Designing a helical minibinder against the regulatory protein ArsR

The surface that the binder covers on ArsR, a regulatory protein from the Bacteroidota/Chlorobiota group, combines a short stretch near the N-terminus with a long helical face near the C-terminus. Aromatic and aliphatic side chains make up much of it, interspersed with polar and charged ones. The 94-residue binder meets it mainly through helices 3 and 4. All structures and effects described here are computed predictions, plausible but untested by experiment.

Target sequence: MTHTRDIFQAIADPTRRQIIGMLAQKSLNVNAIAKEFAITRQAVSLHVQLLNDCGLITIRQQGRERYCEAKLEKLKEVTDWVDQYRKYWDNQFDSLESYLAKIQKK

Starting binder sequence: SEEALKRRLASILVSEEDPGIADEVEKLSKEQVIALLNFYANMLAFAAREVEKKYGSGGYSKEEVAGIIDLLFELVALLFRIMASKIIRRVLAQ

Predicted complex (target, then binder):
């Protein structure tokens, strides 16, 4: 199964979202990530591998260190999903506003 | 109770970016608060149905689907917070 490449599955875990947020600010190696979240290097390696498989990060070997960088272009899939329902929600919010304003009148 | 409903709505809308929305919620009628809470509930229900359509038969475990639902509920809450806060202020300003 390659469903681990699904971006929604990859970012459904709060720890993975926090790792992405940190890496969006600067590159970090696995040890630095593990220390920041107080989790084992083994757990970080699993999270990082899942994020790398879906394309949200890249991993570069520099000497003995493995550095992780965020690649946020894949988050476009999340915004595309939201966009497919935007017209529906815009209409619904307009209807809500009209109703609340109607009730406000006395 | 009207107080409990207002507390519930405020708990959904209050954020670090908009701590003052709670004062605006206090100005709403009970019927307006109920309409807002029902709208939010409908947004959540809609998101859950869309997740089930896309991921319900796609070889994902129940735990994986639940995680995706939780993520989308966070996104729905963000969207509702942004849009409803603006609507509330516009309606009260009339």
């Amino acid at each position: 199964m390659t469903h681990t490449r699904d971006i929604f599955q990859a970012i459904a875990d709060p720890t993975r979202r926090q790792i992405i947020g940190m890496l969006a600010q600067k590159s970090l190696n696995v040890n630095a990530i593990a220390k920041e979240f107080a989790i084992t290097r083994q757990a970080v390696s699993l999270h990082v591998q899942l994020l790398n498989d879906c394309g949200l990060i890249t991993i570069r070997q520099q000497g003995r260190e493995r550095y992780c960088e965020a690649k946020l272009e894949k988050l476009k899939e999340v915004t595309d999903w939201v966009d497919q329902y935007r017209k529906y929600w815009d209409n619904q919010f307009d209807s809500l506003e009209s109703y609340l304003a109607k009730i406000q009148k006395k | 109770s009207e107080e409990a409903l207002k507390r519930r709505l405020a708990s959904i809308l209050v954020s670090e970016e908009d701590p003052g929305i709670a004062d605006e919620v206090e100005k709403l009628s009970k019927e307006q608060v109920i309409a807002l809470l029902n709208f939010y509930a409908n947004m959540l229900a809609f998101a859950a149905r869309e997740v089930e359509k896309k991921y319900g038969s796609g070889g994902y475990s129940k735990e994986e689907v639940a995680g995706i639902i939780d993520l989308l509920f966070e996104l729905v809450a963000l969207l509702f917070r942004i849009m409803a806060s603006k609507i509330i202020r516009r309606v009260l300003a009339q």

Every change is in the binder, and each mutant is compared with the parent sequence, meaning the best design up to that point.

The first mutant combines I68L and L72G in helix 4, where I68 rests against target F8 and Q9, and L72 against target F8 and W81. The pair is predicted to be beneficial, and both changes enter the parent sequence. L68 touches target F8 and A12, while G72 makes no lasting contact. Binder V51, K54 and Y55 now reach target W81, with Y55 leaving target D6. The gain may come from this repacking, though neither change can be credited alone.

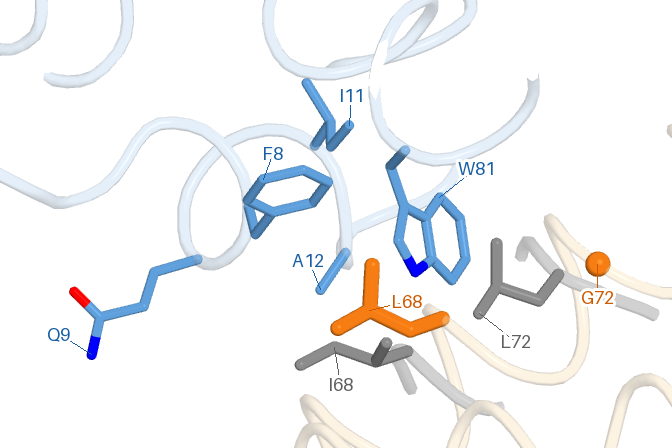
I68L and L72G near target F8, Q9, A12 and W81, with old side chains in gray, new ones in orange and target residues in blue. These views use one predicted model apiece and draw its polar contacts as dashes; a bond that most other predictions lack is treated as absent in the text.

F46D puts an acid in helix 3, replacing a ring that lies against target Y85, Y88 and W89. The change is predicted to be deleterious and is dropped. D46 hydrogen bonds to target Y85 and still touches W89, but loses Y88, and binder E50 loses its own bond to Y85. A small charged group probably cannot stand in for a ring among these aromatics.

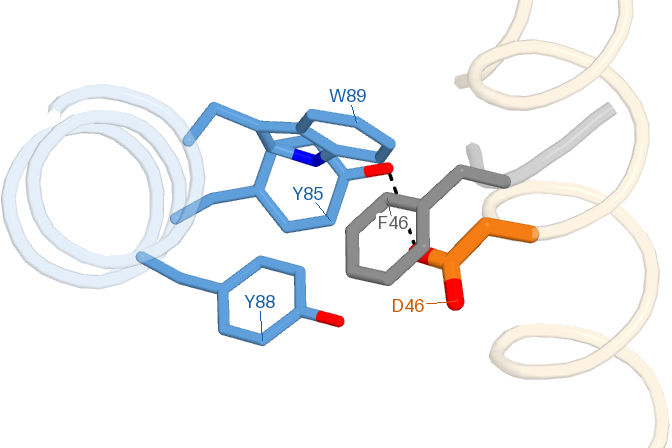
F46D with target Y85, Y88 and W89.

F39W enlarges a helix 3 ring that contacts target Q92, F93 and L96. The predicted effect is neutral, so F39 stays. Tryptophan gives up target F93, reaches S95 and Y99, and hydrogen bonds to S95 and the Q92 backbone. The new interactions may simply offset the lost one.

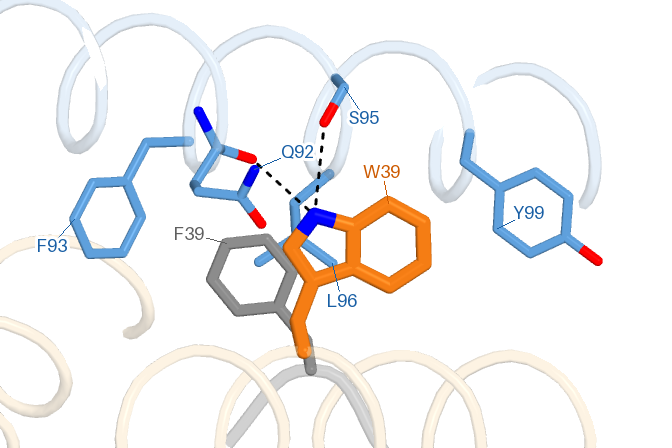
F39W with target Q92, F93, S95, L96 and Y99.

E64Q and I87A alter opposite ends of helix 4, where E64 touches target Q9 and A12, and I87 touches target F93 and E97. Together they are predicted to be strongly deleterious, and neither is kept. Q64 retains only Q9 and A87 only E97, while binder K54 and Y55 come away from target W81. Lost hydrophobic bulk at 87, lost charge at 64 or both could be responsible.

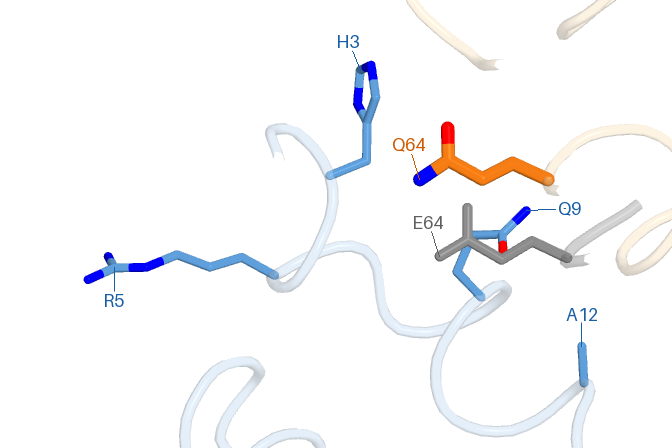
E64Q with target H3, R5, Q9 and A12.

F46Q places an uncharged polar side chain where phenylalanine meets target Y85, Y88 and W89. This mutant is predicted to be deleterious, and F46 remains. Glutamine touches target Y88 and W89, but neither it nor binder E50 contacts Y85. Since amide and acid both fare poorly, the likely problem is the missing ring more than the charge.

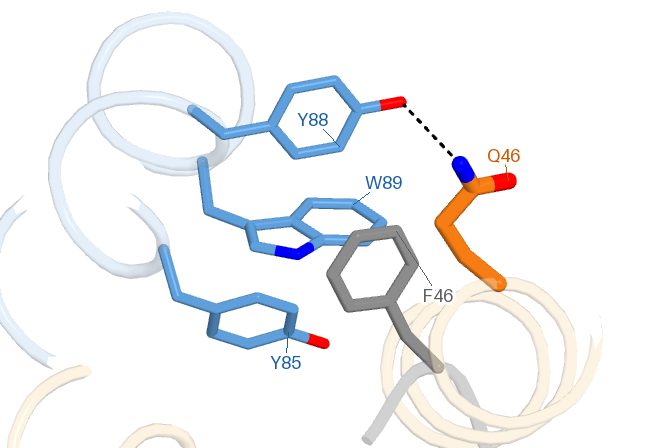
F46Q with target Y85, Y88 and W89.

Q32M changes a helix 3 glutamine that lies against target L100 and I103 and hydrogen bonds to Q104 and the L100 backbone. It is predicted to be beneficial and joins the parent sequence. Methionine forgoes those bonds but contacts the same residues. A flexible nonpolar chain probably suits the leucine and isoleucine better than an amide, which must shed water to pack there.

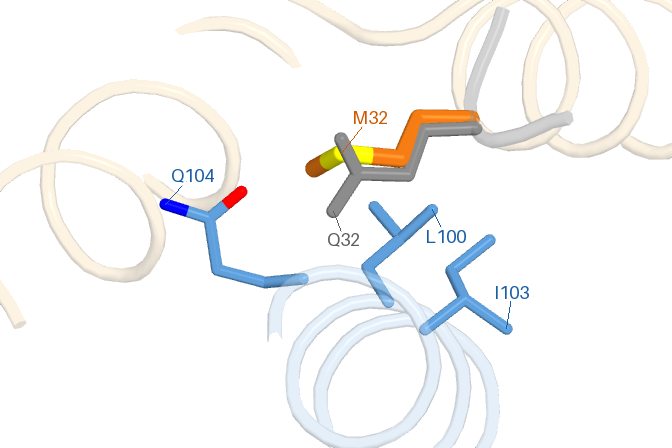
Q32M with target L100, I103 and Q104.

L68Y and L79K replace helix 4 leucines, the former touching target F8 and A12, the latter target W89 and F93. The combination is predicted to be strongly deleterious and is set aside. The binder shifts on the target, with Y68 only grazing target R5 and K79 keeping F93 but losing W89. Tyrosine may be too large for its site, and lysine brings charge to an aromatic patch, but their effects cannot be separated.

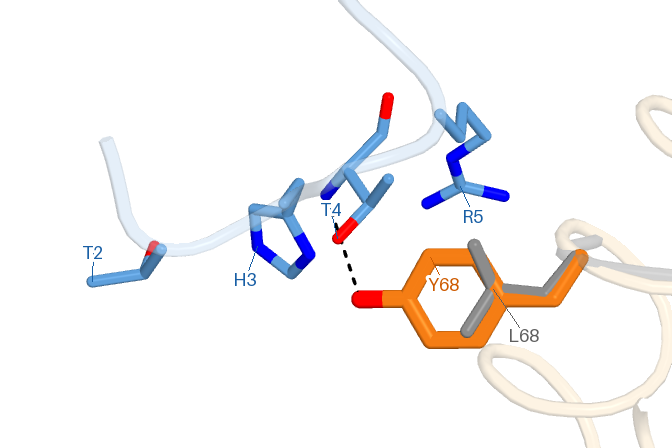
L68Y near target T2, H3, T4 and R5, with the old binder laid onto the new pose.

Y60R is paired with L92F. Y60, in the loop between helices 3 and 4, hydrogen bonds to target D6 and lies against D6, F8 and Q9, while L92 in helix 4 just brushes target Q104. A strongly deleterious effect is predicted, so the parent sequence stands. F92 settles against Q104, and R60 forms a salt bridge with D6 but leaves F8 and Q9. The charge pair seems a poor exchange for the tyrosine's packing.

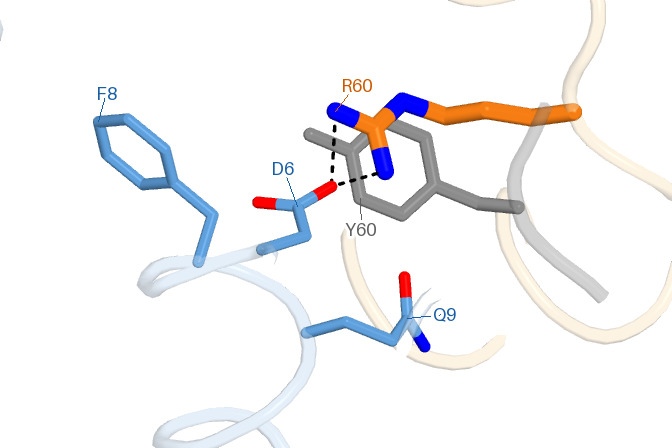
Y60R with target D6, F8 and Q9.

V51F and D70W add aromatic bulk to helices 3 and 4. V51 touches target W81, and D70 forms a salt bridge with target R17. The mutant is predicted to be strongly deleterious and is discarded. F51 still meets W81, but W70 finds no stable partner, and the backbone of binder G67 loses its hydrogen bond to R17. Crowding near W81 or disruption around R17 could explain the result.

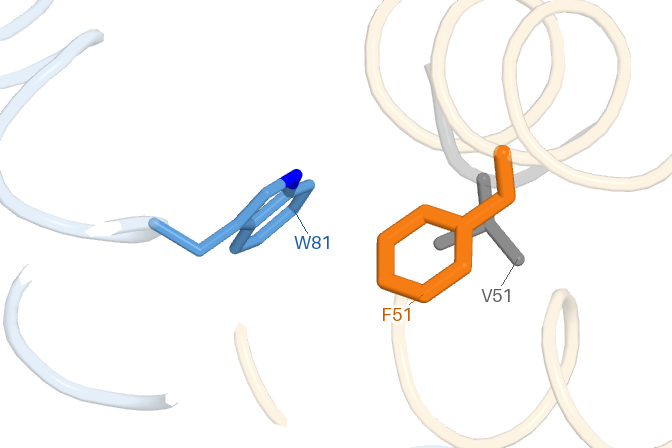
V51F with target W81.

Y55F removes the hydroxyl from a helix 3 ring that sits against target F8 and W81. The change is predicted to be beneficial and is carried forward. F55 keeps both partners, while binder K54 gains target F8 and V51 slips away from W81. A fully nonpolar ring may fit this aromatic environment better, although the contacts alone do not show why.

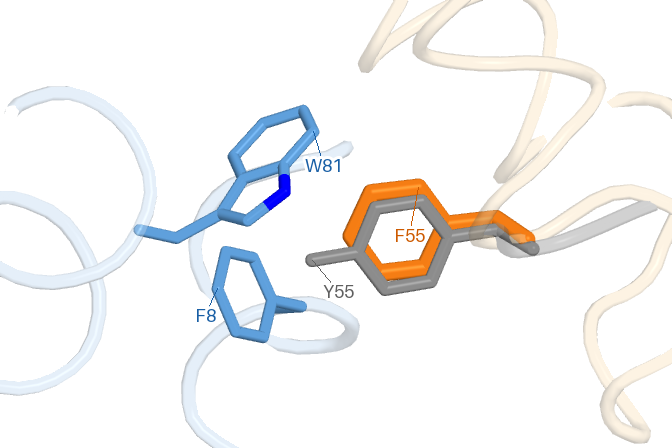
Y55F with target F8 and W81.

In helix 4, G72L restores leucine where glycine has no consistent contact, and M83E replaces a methionine touching target F93. The pair is predicted to be neutral and is not adopted. L72 reaches target W81, and E83 still lies against F93. Unless the effects cancel, glycine is not essential at 72.

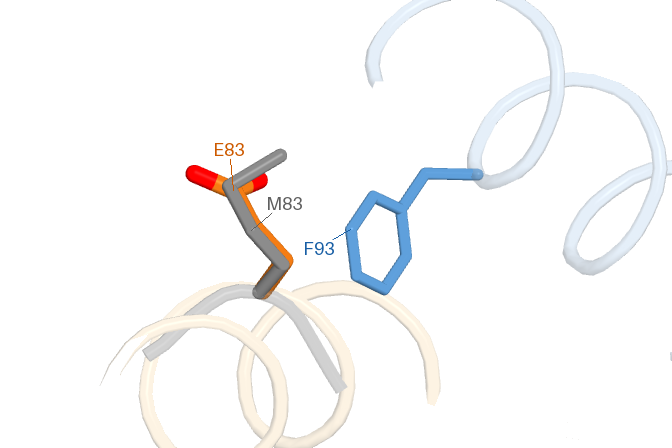
M83E with target F93.

D70Q removes the charge from a helix 4 residue that, in this parent sequence, only skims target R17. The prediction is neutral, and D70 stays. Glutamine is just as marginal a partner for R17, which suggests that an acid is dispensable here.

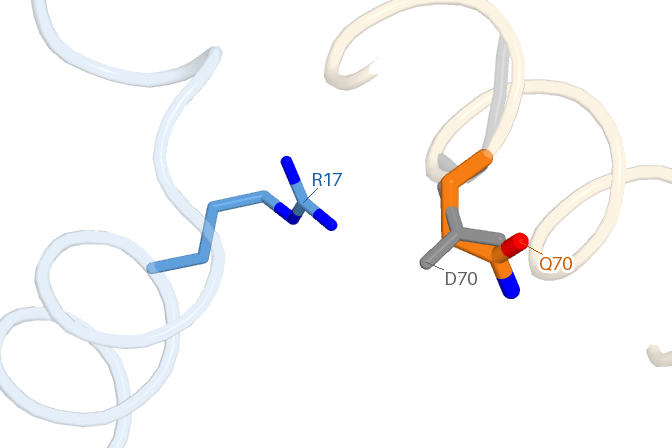
D70Q with target R17.

G59S adds a small side chain to a loop position in faint contact with target Q9. It is predicted to be neutral, leaving the parent sequence as it is. Serine hardly reaches Q9 either, and the loop appears to tolerate it.

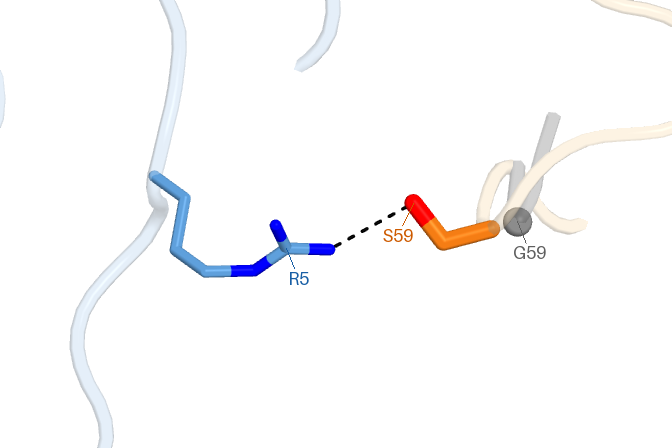
G59S with target R5.

E31I and M43S both lie in helix 3, with E31 against target I103 and M43 against target W89 and F93. Their joint effect is predicted to be neutral, and neither is retained. I31 keeps I103, S43 keeps only W89, and binder V76 also comes to touch W89. Added hydrophobicity at one site might balance its loss at the other.

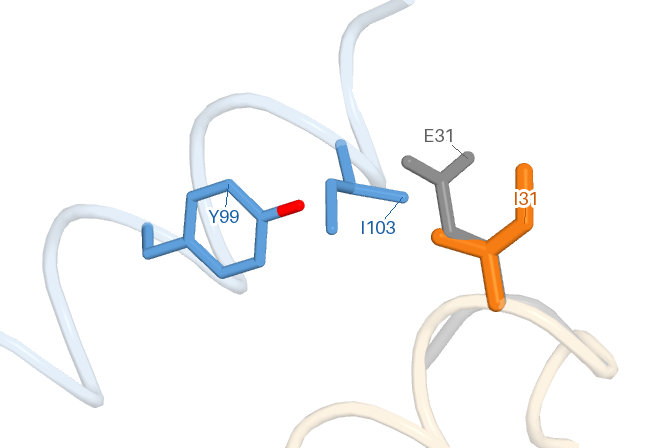
E31I with target Y99 and I103.

V91A trims a helix 4 side chain that contacts target L100, A101 and Q104. This change is predicted to be neutral, so valine remains. Alanine loses that packing, but its backbone hydrogen bonds to Q104, which may compensate.

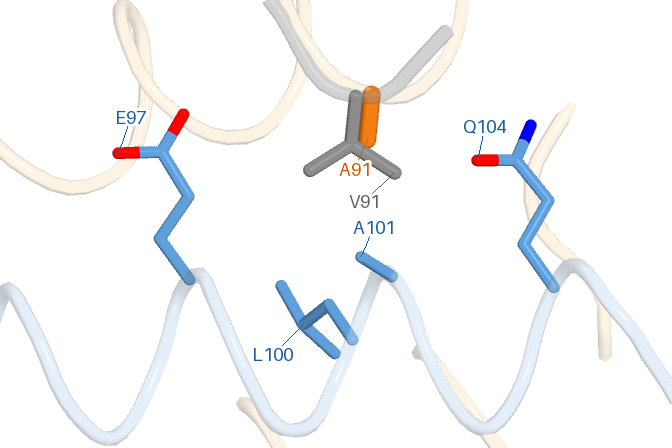
V91A with target E97, L100, A101 and Q104.

L92F is made alone, at the helix 4 leucine on the fringe of target Q104. It is predicted to be neutral and is not kept. The ring makes fuller contact with Q104 to no evident advantage. This points to Y60R as the likely source of harm in the earlier pair, though the parent sequence has since acquired F55.

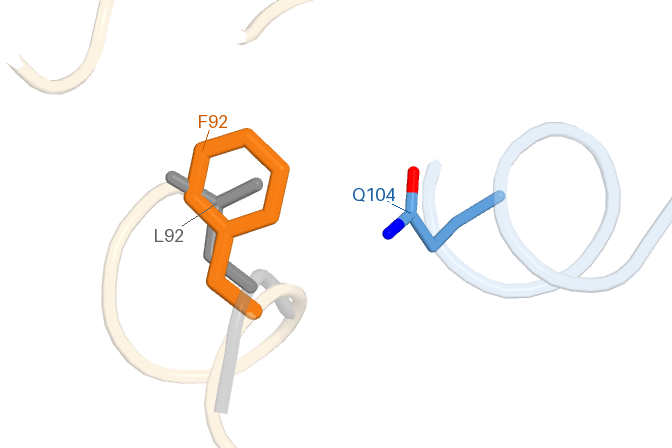
L92F with target Q104.

A35W and V51L enlarge helix 3 residues, of which A35 touches target Y99 and V51 now scarcely reaches target W81. The mutant is predicted to be neutral, and the parent sequence is unchanged. W35 spans target Y99 and L100, while L51 meets W81 as binder F55 loses it. Positions 51 and 55 may compete for the same surface.

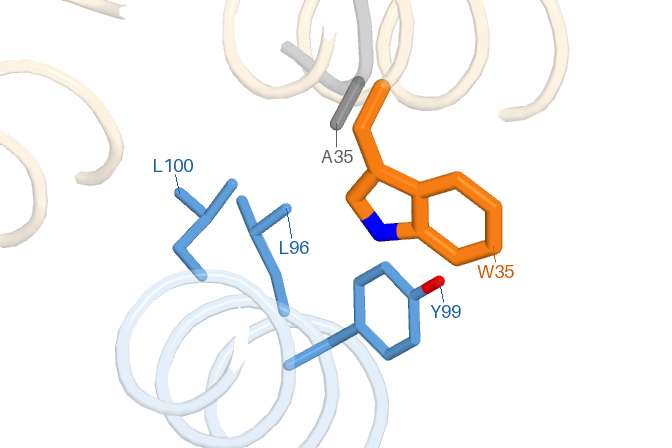
A35W with target L96, Y99 and L100.

E64D and I87V each shorten a helix 4 side chain by a carbon. E64 touches target A12, and I87 touches target F93 and E97. The predicted outcome is neutral, and both are left out. D64 keeps A12, V87 meets target L96 and E97, and binder F80 picks up F93. Unlike E64Q with I87A, this pair preserves both the acid and a branched hydrophobic group, which may be why it is tolerated.

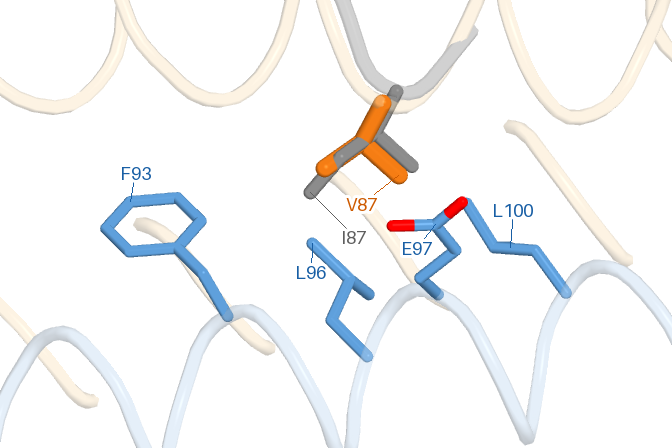
I87V with target F93, L96, E97 and L100.

The best design overall carries Q32M, Y55F, I68L and L72G. Together these are predicted to be strongly beneficial relative to the start, and the interface is modelled with confidence.

Final binder sequence: SEEALKRRLASILVSEEDPGIADEVEKLSKEMVIALLNFYANMLAFAAREVEKKFGSGGYSKEEVAGLIDLGFELVALLFRIMASKIIRRVLAQ

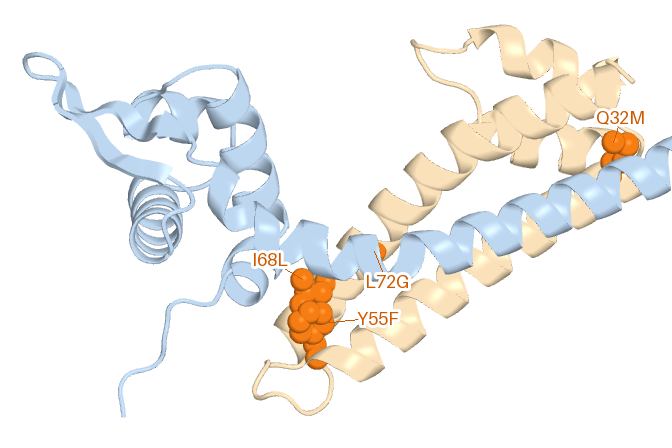
The whole final complex, with the target in pale blue, the binder in pale orange and side chains that differ from the start as orange spheres.

The predictions favor a largely nonpolar binder face along the target's C-terminal helical stretch. Methionine at binder position 32 suits target L100 and I103, phenylalanine or tryptophan at 39 covers target Q92 and L96, and phenylalanine at 46 fits among target Y85, Y88 and W89. Binder L79 and a branched hydrophobic residue at 87 line the region around target F93. Near target F8, the preferred binder residues are phenylalanine at 55, which also meets target W81, tyrosine at 60, and leucine at 68, favored in combination with G72. The modelled interface also pairs binder E50 with target Y85, E74 with target R17 and R90 with target E97, though no mutant changes these binder residues.

The predictions argue against aspartate or glutamine at binder position 46, and probably against arginine at 60. They also disfavor L68Y with L79K, V51F with D70W, and E64Q with I87A, each judged only as a pair. Binder positions 59, 91 and 92 look more permissive. Overall, they favor well-fitted packing on the target's aromatic and aliphatic residues over trading it for a hydrogen bond or salt bridge.